# Side-chain changes in a minibinder against a HigA family antidote protein

The target was an addiction module antidote protein of the HigA family, from Gammaproteobacteria. Its site combined a hydrophobic patch on helices with neighboring loops and a rim of basic side chains.

Target sequence: MTLVRSNKLPATHPGLIFKKRILEAHDLTVSEAAKKMHINRPHLNNFSTGKVSVTVPLAMKLEKSTGISAGFWLNLQKTYDLFINRNLIIDCEPLFNLKTA

Starting minibinder, 67 residues: SRLKGLYKYLEKIKKKAEQLIADGLTPGDAMNAVQDEALITASREFGDDLVDEAVFFLMDLPIANNQ

The two are predicted to dock like this:
């Protein structure tokens, strides 16, 4: 039986958000952004195409370079990770008697 | 429209974040406190296809930009 999480939030990868609202919105190429961010261009390209996740170091660079807080980027990554795993079958038992909300 | 309703709701989220800042949270902490609620409500009440619009709205708030 496949366990599906209720109320799962659809989510776009934070790198695609960065591409649309930072790069495209400010007419920046990946090369220009990577130069200013002091980040390896292939790494930033992989991020902007949704192939690599937001890490704490990347989130901190995004905060400094875009003004948007590191926590915002990390929360987008959390939401995305939960979304892409929404159909994951979870084989475990409660540690104790859980009270439902 | 759903979009008009969404933006009316998101203005309430903006005011909630502003109140948290007035209560002593940093702008980043205030944004983090409202972000999940806003995106969940956008999906549940207004439609899954509007979640990115809510993300864009939050990204454009001064408190998200630290500017």
């Amino acid at each position: 039986m496949t366990l599906v999480r209720s109320n799962k939030l659809p989510a776009t990868h934070p790198g695609l958000i960065f591409k649309k609202r930072i790069l495209e919105a400010h007419d920046l190429t990946v090369s220009e952004a990577a130069k200013k961010m002091h980040i390896n261009r292939p790494h930033l390209n992989n991020f902007s195409t949704g192939k690599v996740s937001v890490t704490v170091p990347l989130a901190m660079k995004l905060e400094k370079s875009t003004g948007i807080s590191a926590g915002f980027w990390l929360n987008l990554q959390k939401t995305y990770d939960l979304f892409i795993n929404r159909n994951l079958i979870i084989d475990c038992e409660p540690l104790f008697n859980l009270k439902t909300a | 429209s759903r979009l008009k309703g969404l933006y009316k709701y998101l203005e309430k989220i903006k005011k909630k974040a502003e109140q948290l800042i007035a209560d002593g949270l940093t702008p980043g902490d205030a944004m983090n406190a409202v972000q999940d609620e806003a995106l969940i409500t956008a999906s549940r009440e207004f439609g899954d296809d509007l979640v990115d619009e809510a993300v864009f709205f939050l990204m454009d708030l001064p408190i998200a930009n630290n500017q």

Binder helices 2 and 3 initially covered target L9, P10, I17, F72, W73 and L76, with salt bridges to target R21 and K78. All structures and binding outcomes described here were predicted computationally, and none was measured experimentally. Each mutant was compared with its parent, the best design up to that point. Residues belong to the binder unless marked as the target's.

## 1. L58D

L58D was predicted to impair binding. In the parent, L58 on helix 3 lay against target F72, whereas the mutant could not be placed reliably. A carboxylate beside that ring would probably lose its hydration without finding a polar partner.

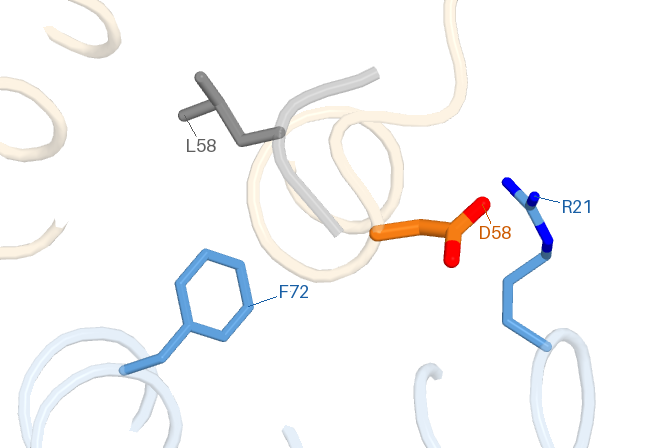
L58D laid onto the parent's pose, with the old side chain in gray, the new one in orange, and target R21 and F72 in blue. Each close-up shows one of several predicted models, with close polar atoms joined by dashes; the discussion ignores those that don't recur across predictions.

## 2. Q19K

Q19K was predicted to be neutral and was not kept. Neither glutamine nor lysine at this helix 1 position made a lasting contact with the target, so the added charge presumably lay too far away to matter.

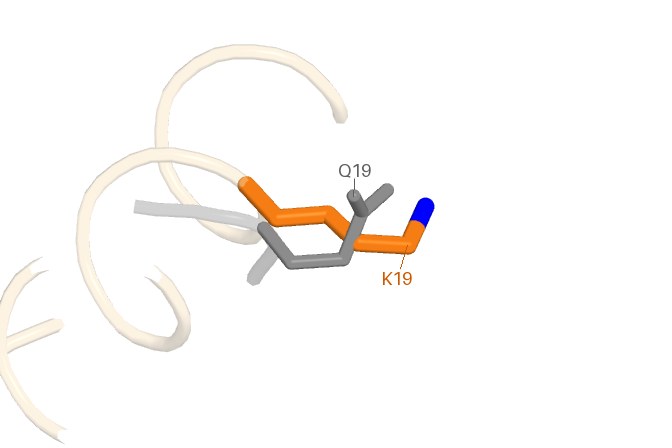
Q19K, with no target residue near enough to be drawn.

## 3. M31F/A64M/N66H

For M31F/A64M/N66H, predicted affinity was lower. M31 on helix 2 had rested on target F72. On helix 3, A64 had shared a backbone hydrogen bond with target S69, and N66 had grazed target E63, G67 and S69. Larger side chains may have crowded this region, but the mutant's pose was uncertain and no single change could be blamed.

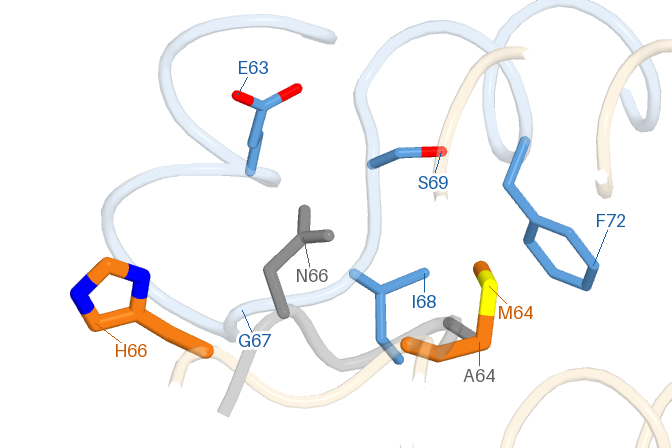
A64M and N66H near target E63, G67, I68, S69 and F72.

## 4. Q35V/D52L/Q67H

Q35V/D52L/Q67H was predicted to diminish binding, and no dependable pose emerged. Q35 on helix 2 had hydrogen-bonded to target N75 and the backbone of target F72, and D52 on helix 3 to target T12. The terminal Q67 had only brushed target T66. Valine and leucine side chains cannot form hydrogen bonds, which may have contributed, although the changes were not separated.

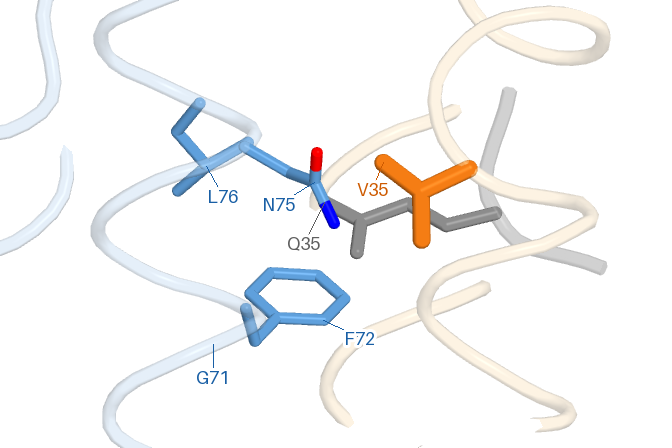
Q35V beside target G71, F72, N75 and L76.

## 5. A64D

A64D left predicted affinity about the same, and the parent was retained. The backbone hydrogen bond to target S69 gave way to glancing contacts with target G67, I68, S69 and F72, while V51 lost its packing against target P10. Neither lost interaction appeared essential here.

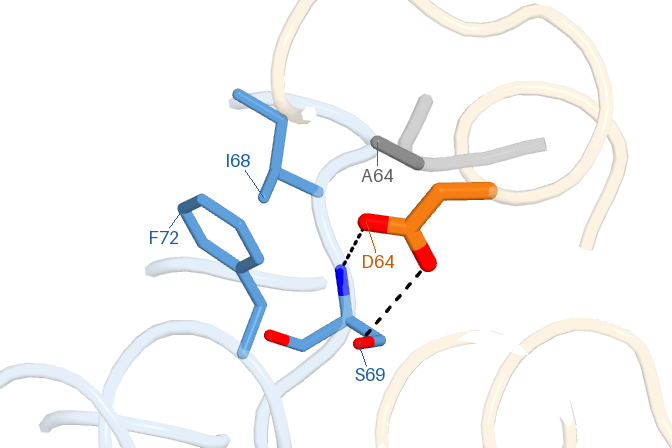
A64D with target I68, S69 and F72.

## 6. V51T/V55L/N65H

V51T/V55L/N65H was predicted to be strongly deleterious. Along helix 3, V51 had covered target L9 and P10, V55 had met target I17 and L76, and N65 had skimmed target T66, G67 and I68. The mutant had no well-defined binding mode. A hydroxyl at 51 or extra bulk at 55 could have disturbed the hydrophobic fit, but their individual effects were unknown.

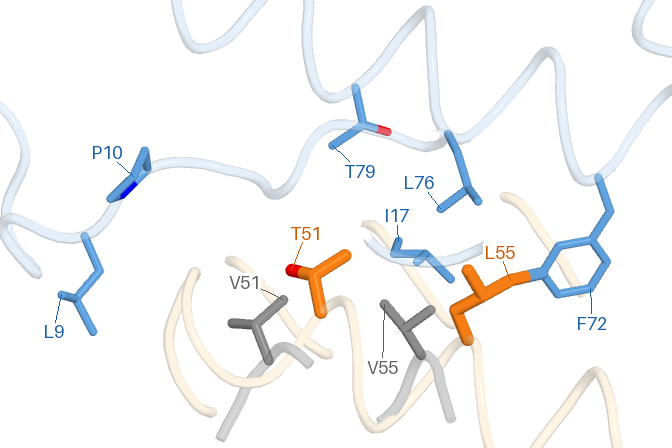
V55L and V51T among target L9, P10, I17, F72, L76 and T79.

## 7. M59L

With M59L, predicted affinity was lower. M59 had reached from helix 3 into a cluster formed by target I17, R21, F72 and W73, and the mutant's placement was unreliable. Leucine is also hydrophobic, so the result suggested a need for methionine's longer, unbranched and flexible shape.

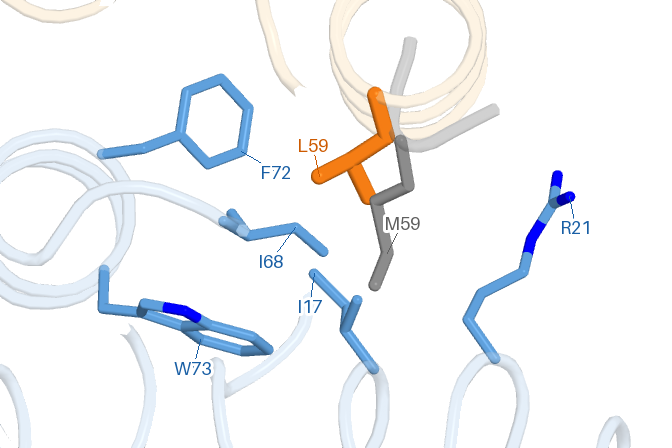
M59L with target I17, R21, I68, F72 and W73.

## 8. S43D/L58V/D60F

S43D/L58V/D60F was predicted to impair binding severely, and the complex was poorly defined. S43 on helix 2 had made only marginal contact with target L9 and P10. Valine shortened the side chain that had met target F72, and phenylalanine removed the charge with which D60, on helix 3, had paired with target R21. Any of the three changes could have contributed.

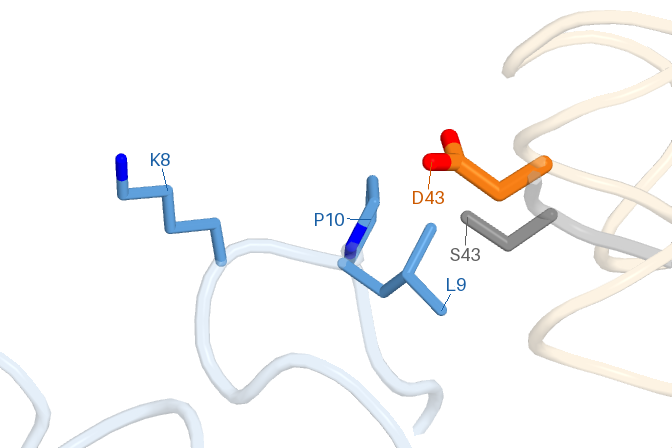
S43D near target K8, L9 and P10.

## 9. M59W

M59W was predicted to diminish binding sharply. Methionine had fitted among target I17, R21, F72 and W73, but the tryptophan mutant yielded no trustworthy pose. Its rigid indole was probably too large. Together with M59L, this implied that shape mattered here beyond hydrophobicity alone.

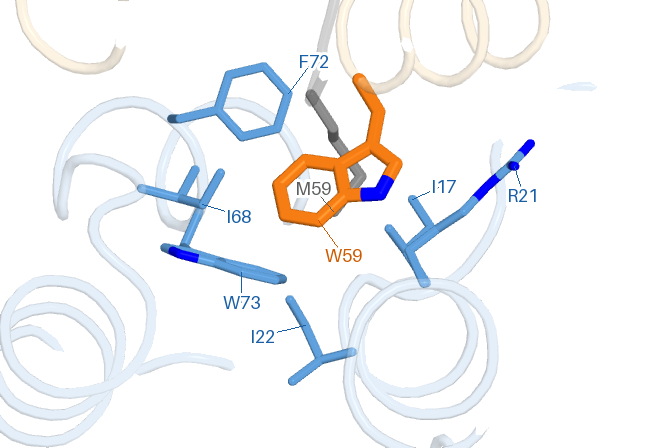
M59W with target I17, R21, I22, I68, F72 and W73.

## 10. T26S/I40E/P62D

T26S/I40E/P62D was predicted to boost binding greatly, and this mutant became the parent. Loop position 26 made no persistent target contact before or after. On helix 2, I40 had scarcely reached target L9, whereas E40 lay against target R5 and L9. On helix 3, P62 had lacked a stable partner, whereas D62 hydrogen-bonded to both the backbone and side chain of target S69. The pose also shifted, and I63 came to rest on target I68.

Glutamate plausibly suited the nearby arginine, and aspartate is a good acceptor for backbone amides and serine hydroxyls. Removing proline may also have relaxed helix 3. This mutant alone could not apportion the gain.

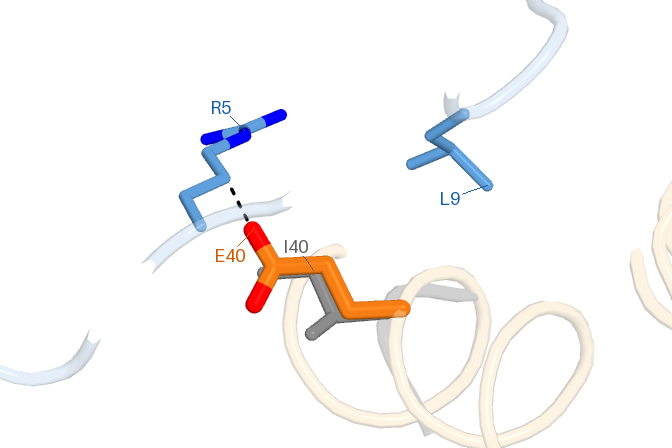
I40E beside target R5 and L9.

## 11. I63A

I63A was predicted to be beneficial and was carried forward. Isoleucine had leaned on target I68, while alanine only grazed target G67 and I68. Reduced contact did not itself explain the gain, though alanine's small size or high helix propensity may have helped helix 3 settle.

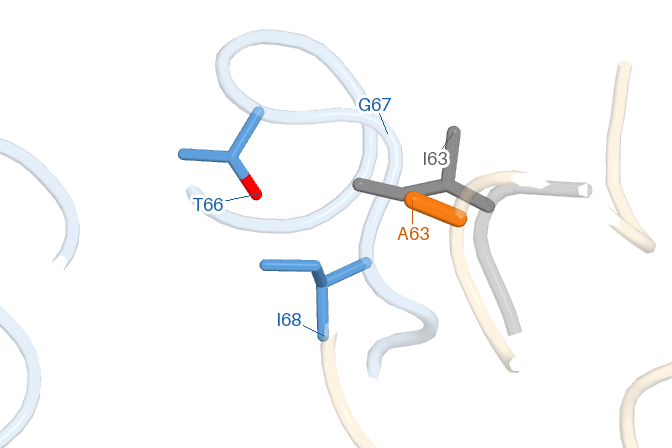
I63A near target T66, G67 and I68.

## 12. D52N

D52N was predicted to be neutral, so aspartate stayed. Asparagine preserved the hydrogen bond to target T12, although F56 no longer packed against target I17. Position 52 therefore seemed not to need a negative charge.

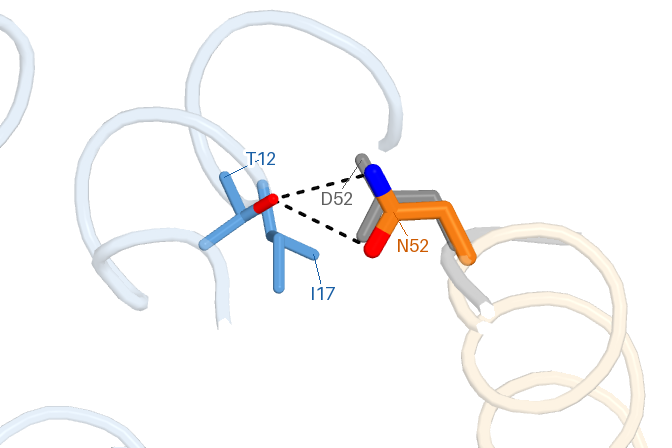
D52N with target T12 and I17.

## 13. F56D

For F56D, predicted affinity was far lower. The ring on helix 3 had spread across target I17, K20 and R21, whereas aspartate contacted only target R21, forming a salt bridge. The new ion pair apparently could not replace the lost packing. Lysine and arginine have long aliphatic stems, so even a basic surface can favor an aromatic partner.

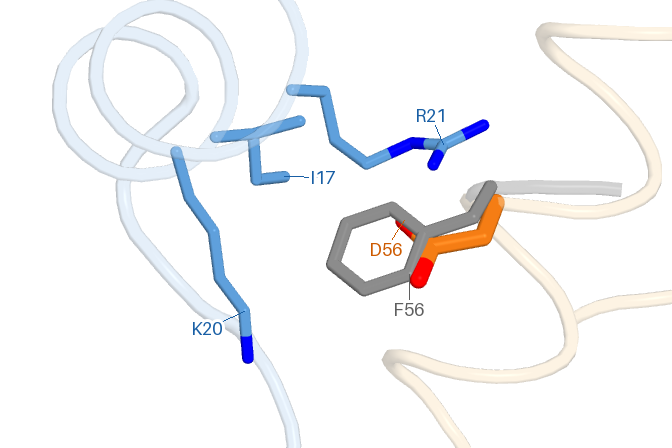
F56D beside target I17, K20 and R21.

## 14. Q35F

Q35F was predicted to improve binding and gave the next parent. Phenylalanine gave up the hydrogen bond to target N75, stayed against target F72 and N75, and additionally reached target L76. Elsewhere, V55 lost its packing with target I17. Broader hydrophobic coverage probably outweighed these losses. The valine tried earlier would have lacked this reach, though it came with other changes and in a different parent.

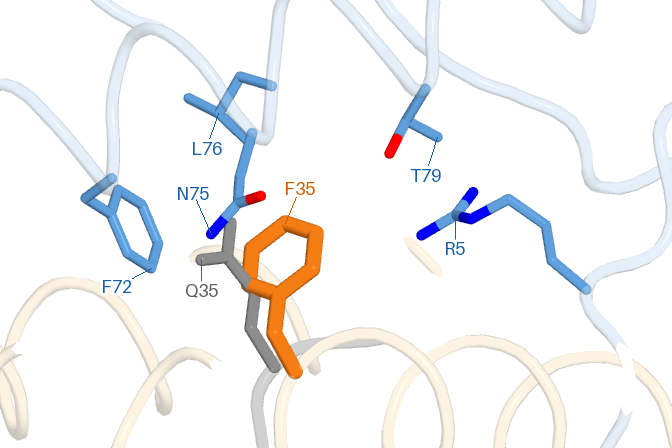
Q35F among target R5, F72, N75, L76 and T79.

## 15. M31Y/E37M/V51N

M31Y/E37M/V51N was predicted to be highly deleterious. Y31 lost methionine's contact with target F72, and position 37 on helix 2 had no consistent partner in either form. N51 exchanged packing against target L9 and P10 for a hydrogen bond to the backbone of target P10, while L39 lost its hold on target L9. Erosion of both hydrophobic patches was a likely cause, with no one change isolated.

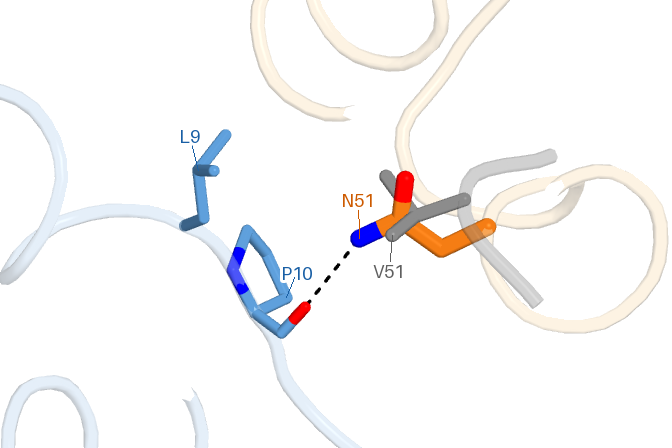
V51N beside target L9 and P10.

## 16. N32A

After N32A, predicted affinity was essentially unchanged, and the change was not adopted. The hydrogen bond from helix 2 to target N75 became a faint contact, while E37 gained packing against target L3. The bond was either worth little or offset by the new contact.

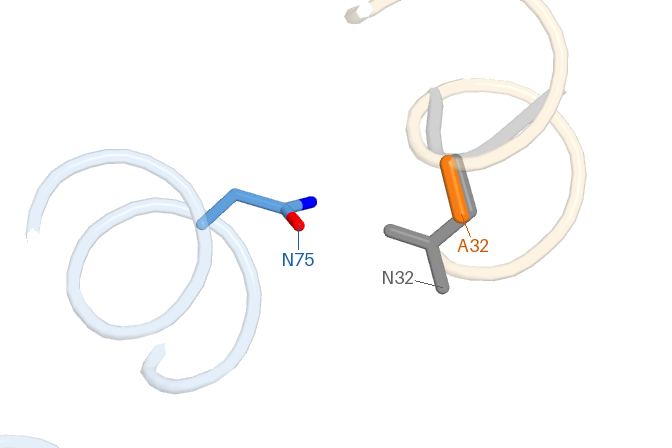
N32A with target N75.

## 17. D62S

D62S was predicted to diminish binding greatly. Serine retained the hydrogen bonds to the backbone and side chain of target S69, as well as the packing against target F72, so the contacts did not account for the drop. A charged carboxylate may have been a stronger or better-positioned acceptor than a hydroxyl.

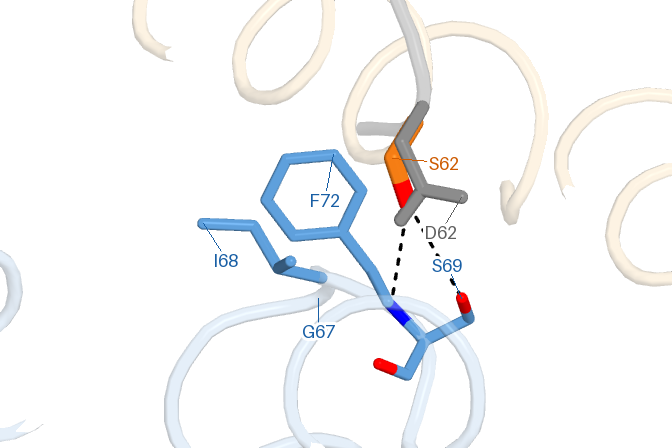
D62S near target G67, I68, S69 and F72.

## 18. D36E/D52H/F56W

D36E/D52H/F56W was predicted to impair binding severely. D36 on helix 2 had formed salt bridges with target R5 and K78, but E36 merely brushed target S6. H52 lost the hydrogen bond to target T12, while W56 still lay on target K20 and R21. L39 and V51 also lost their packing with target L9, and V55 with target L76. These scattered losses suggested a general loosening that could not be assigned to one change.

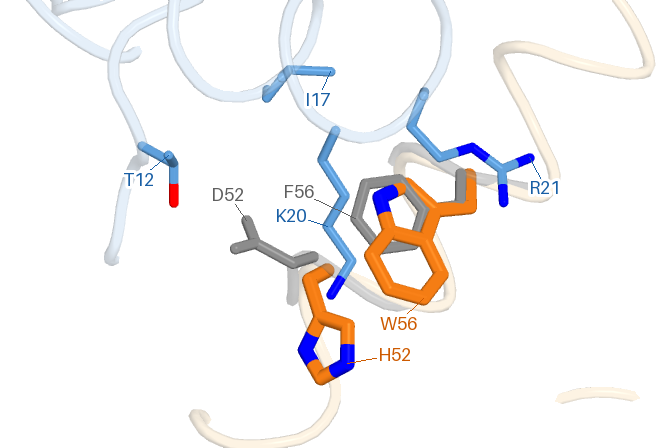
F56W and D52H with target T12, I17, K20 and R21.

## The final design and the target's preferences

The best design overall was mutant 14, which carried T26S/Q35F/I40E/P62D/I63A. Its interface was modelled with confidence, and its predicted affinity was far higher than that of the starting design.

Final sequence: SRLKGLYKYLEKIKKKAEQLIADGLSPGDAMNAVFDEALETASREFGDDLVDEAVFFLMDLDAANNQ

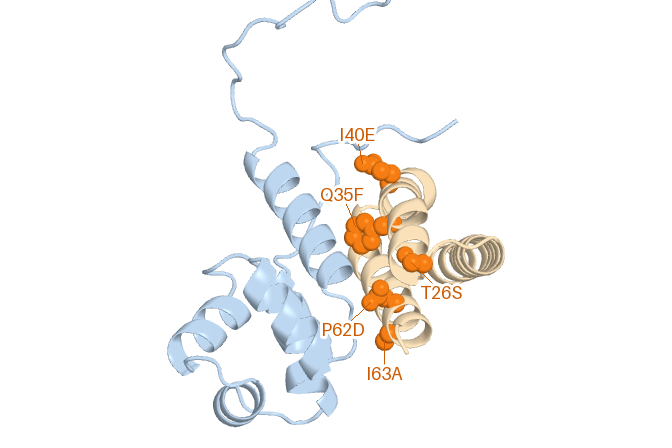
The final complex, with the target in pale blue, the binder in pale orange and side chains that differ from the start as orange spheres.

The predictions favored a hydrophobic center, with M31, F35, L58 and M59 gathered around target F72. Position 59 preferred flexible methionine, position 35 a phenyl ring reaching target L76, and position 56 an aromatic ring across target K20 and R21. L39, V51 and V55 extended the nonpolar surface over target L9, P10 and L76, although none was varied alone.

Around this center, the favored design placed acidic side chains: D36 at target R5 and K78, E40 at target R5 and S6, D60 at target R21, and D62 at target S69. Of these, only D62 was shown by a single change to matter to predicted binding. Aspartate or asparagine served at 52, opposite target T12, and alanine was preferred to isoleucine at 63.

The predictions argued against aspartate at 56 or 58, leucine or tryptophan at 59, and serine at 62. They also discouraged trading established hydrophobic packing for a new salt bridge or hydrogen bond.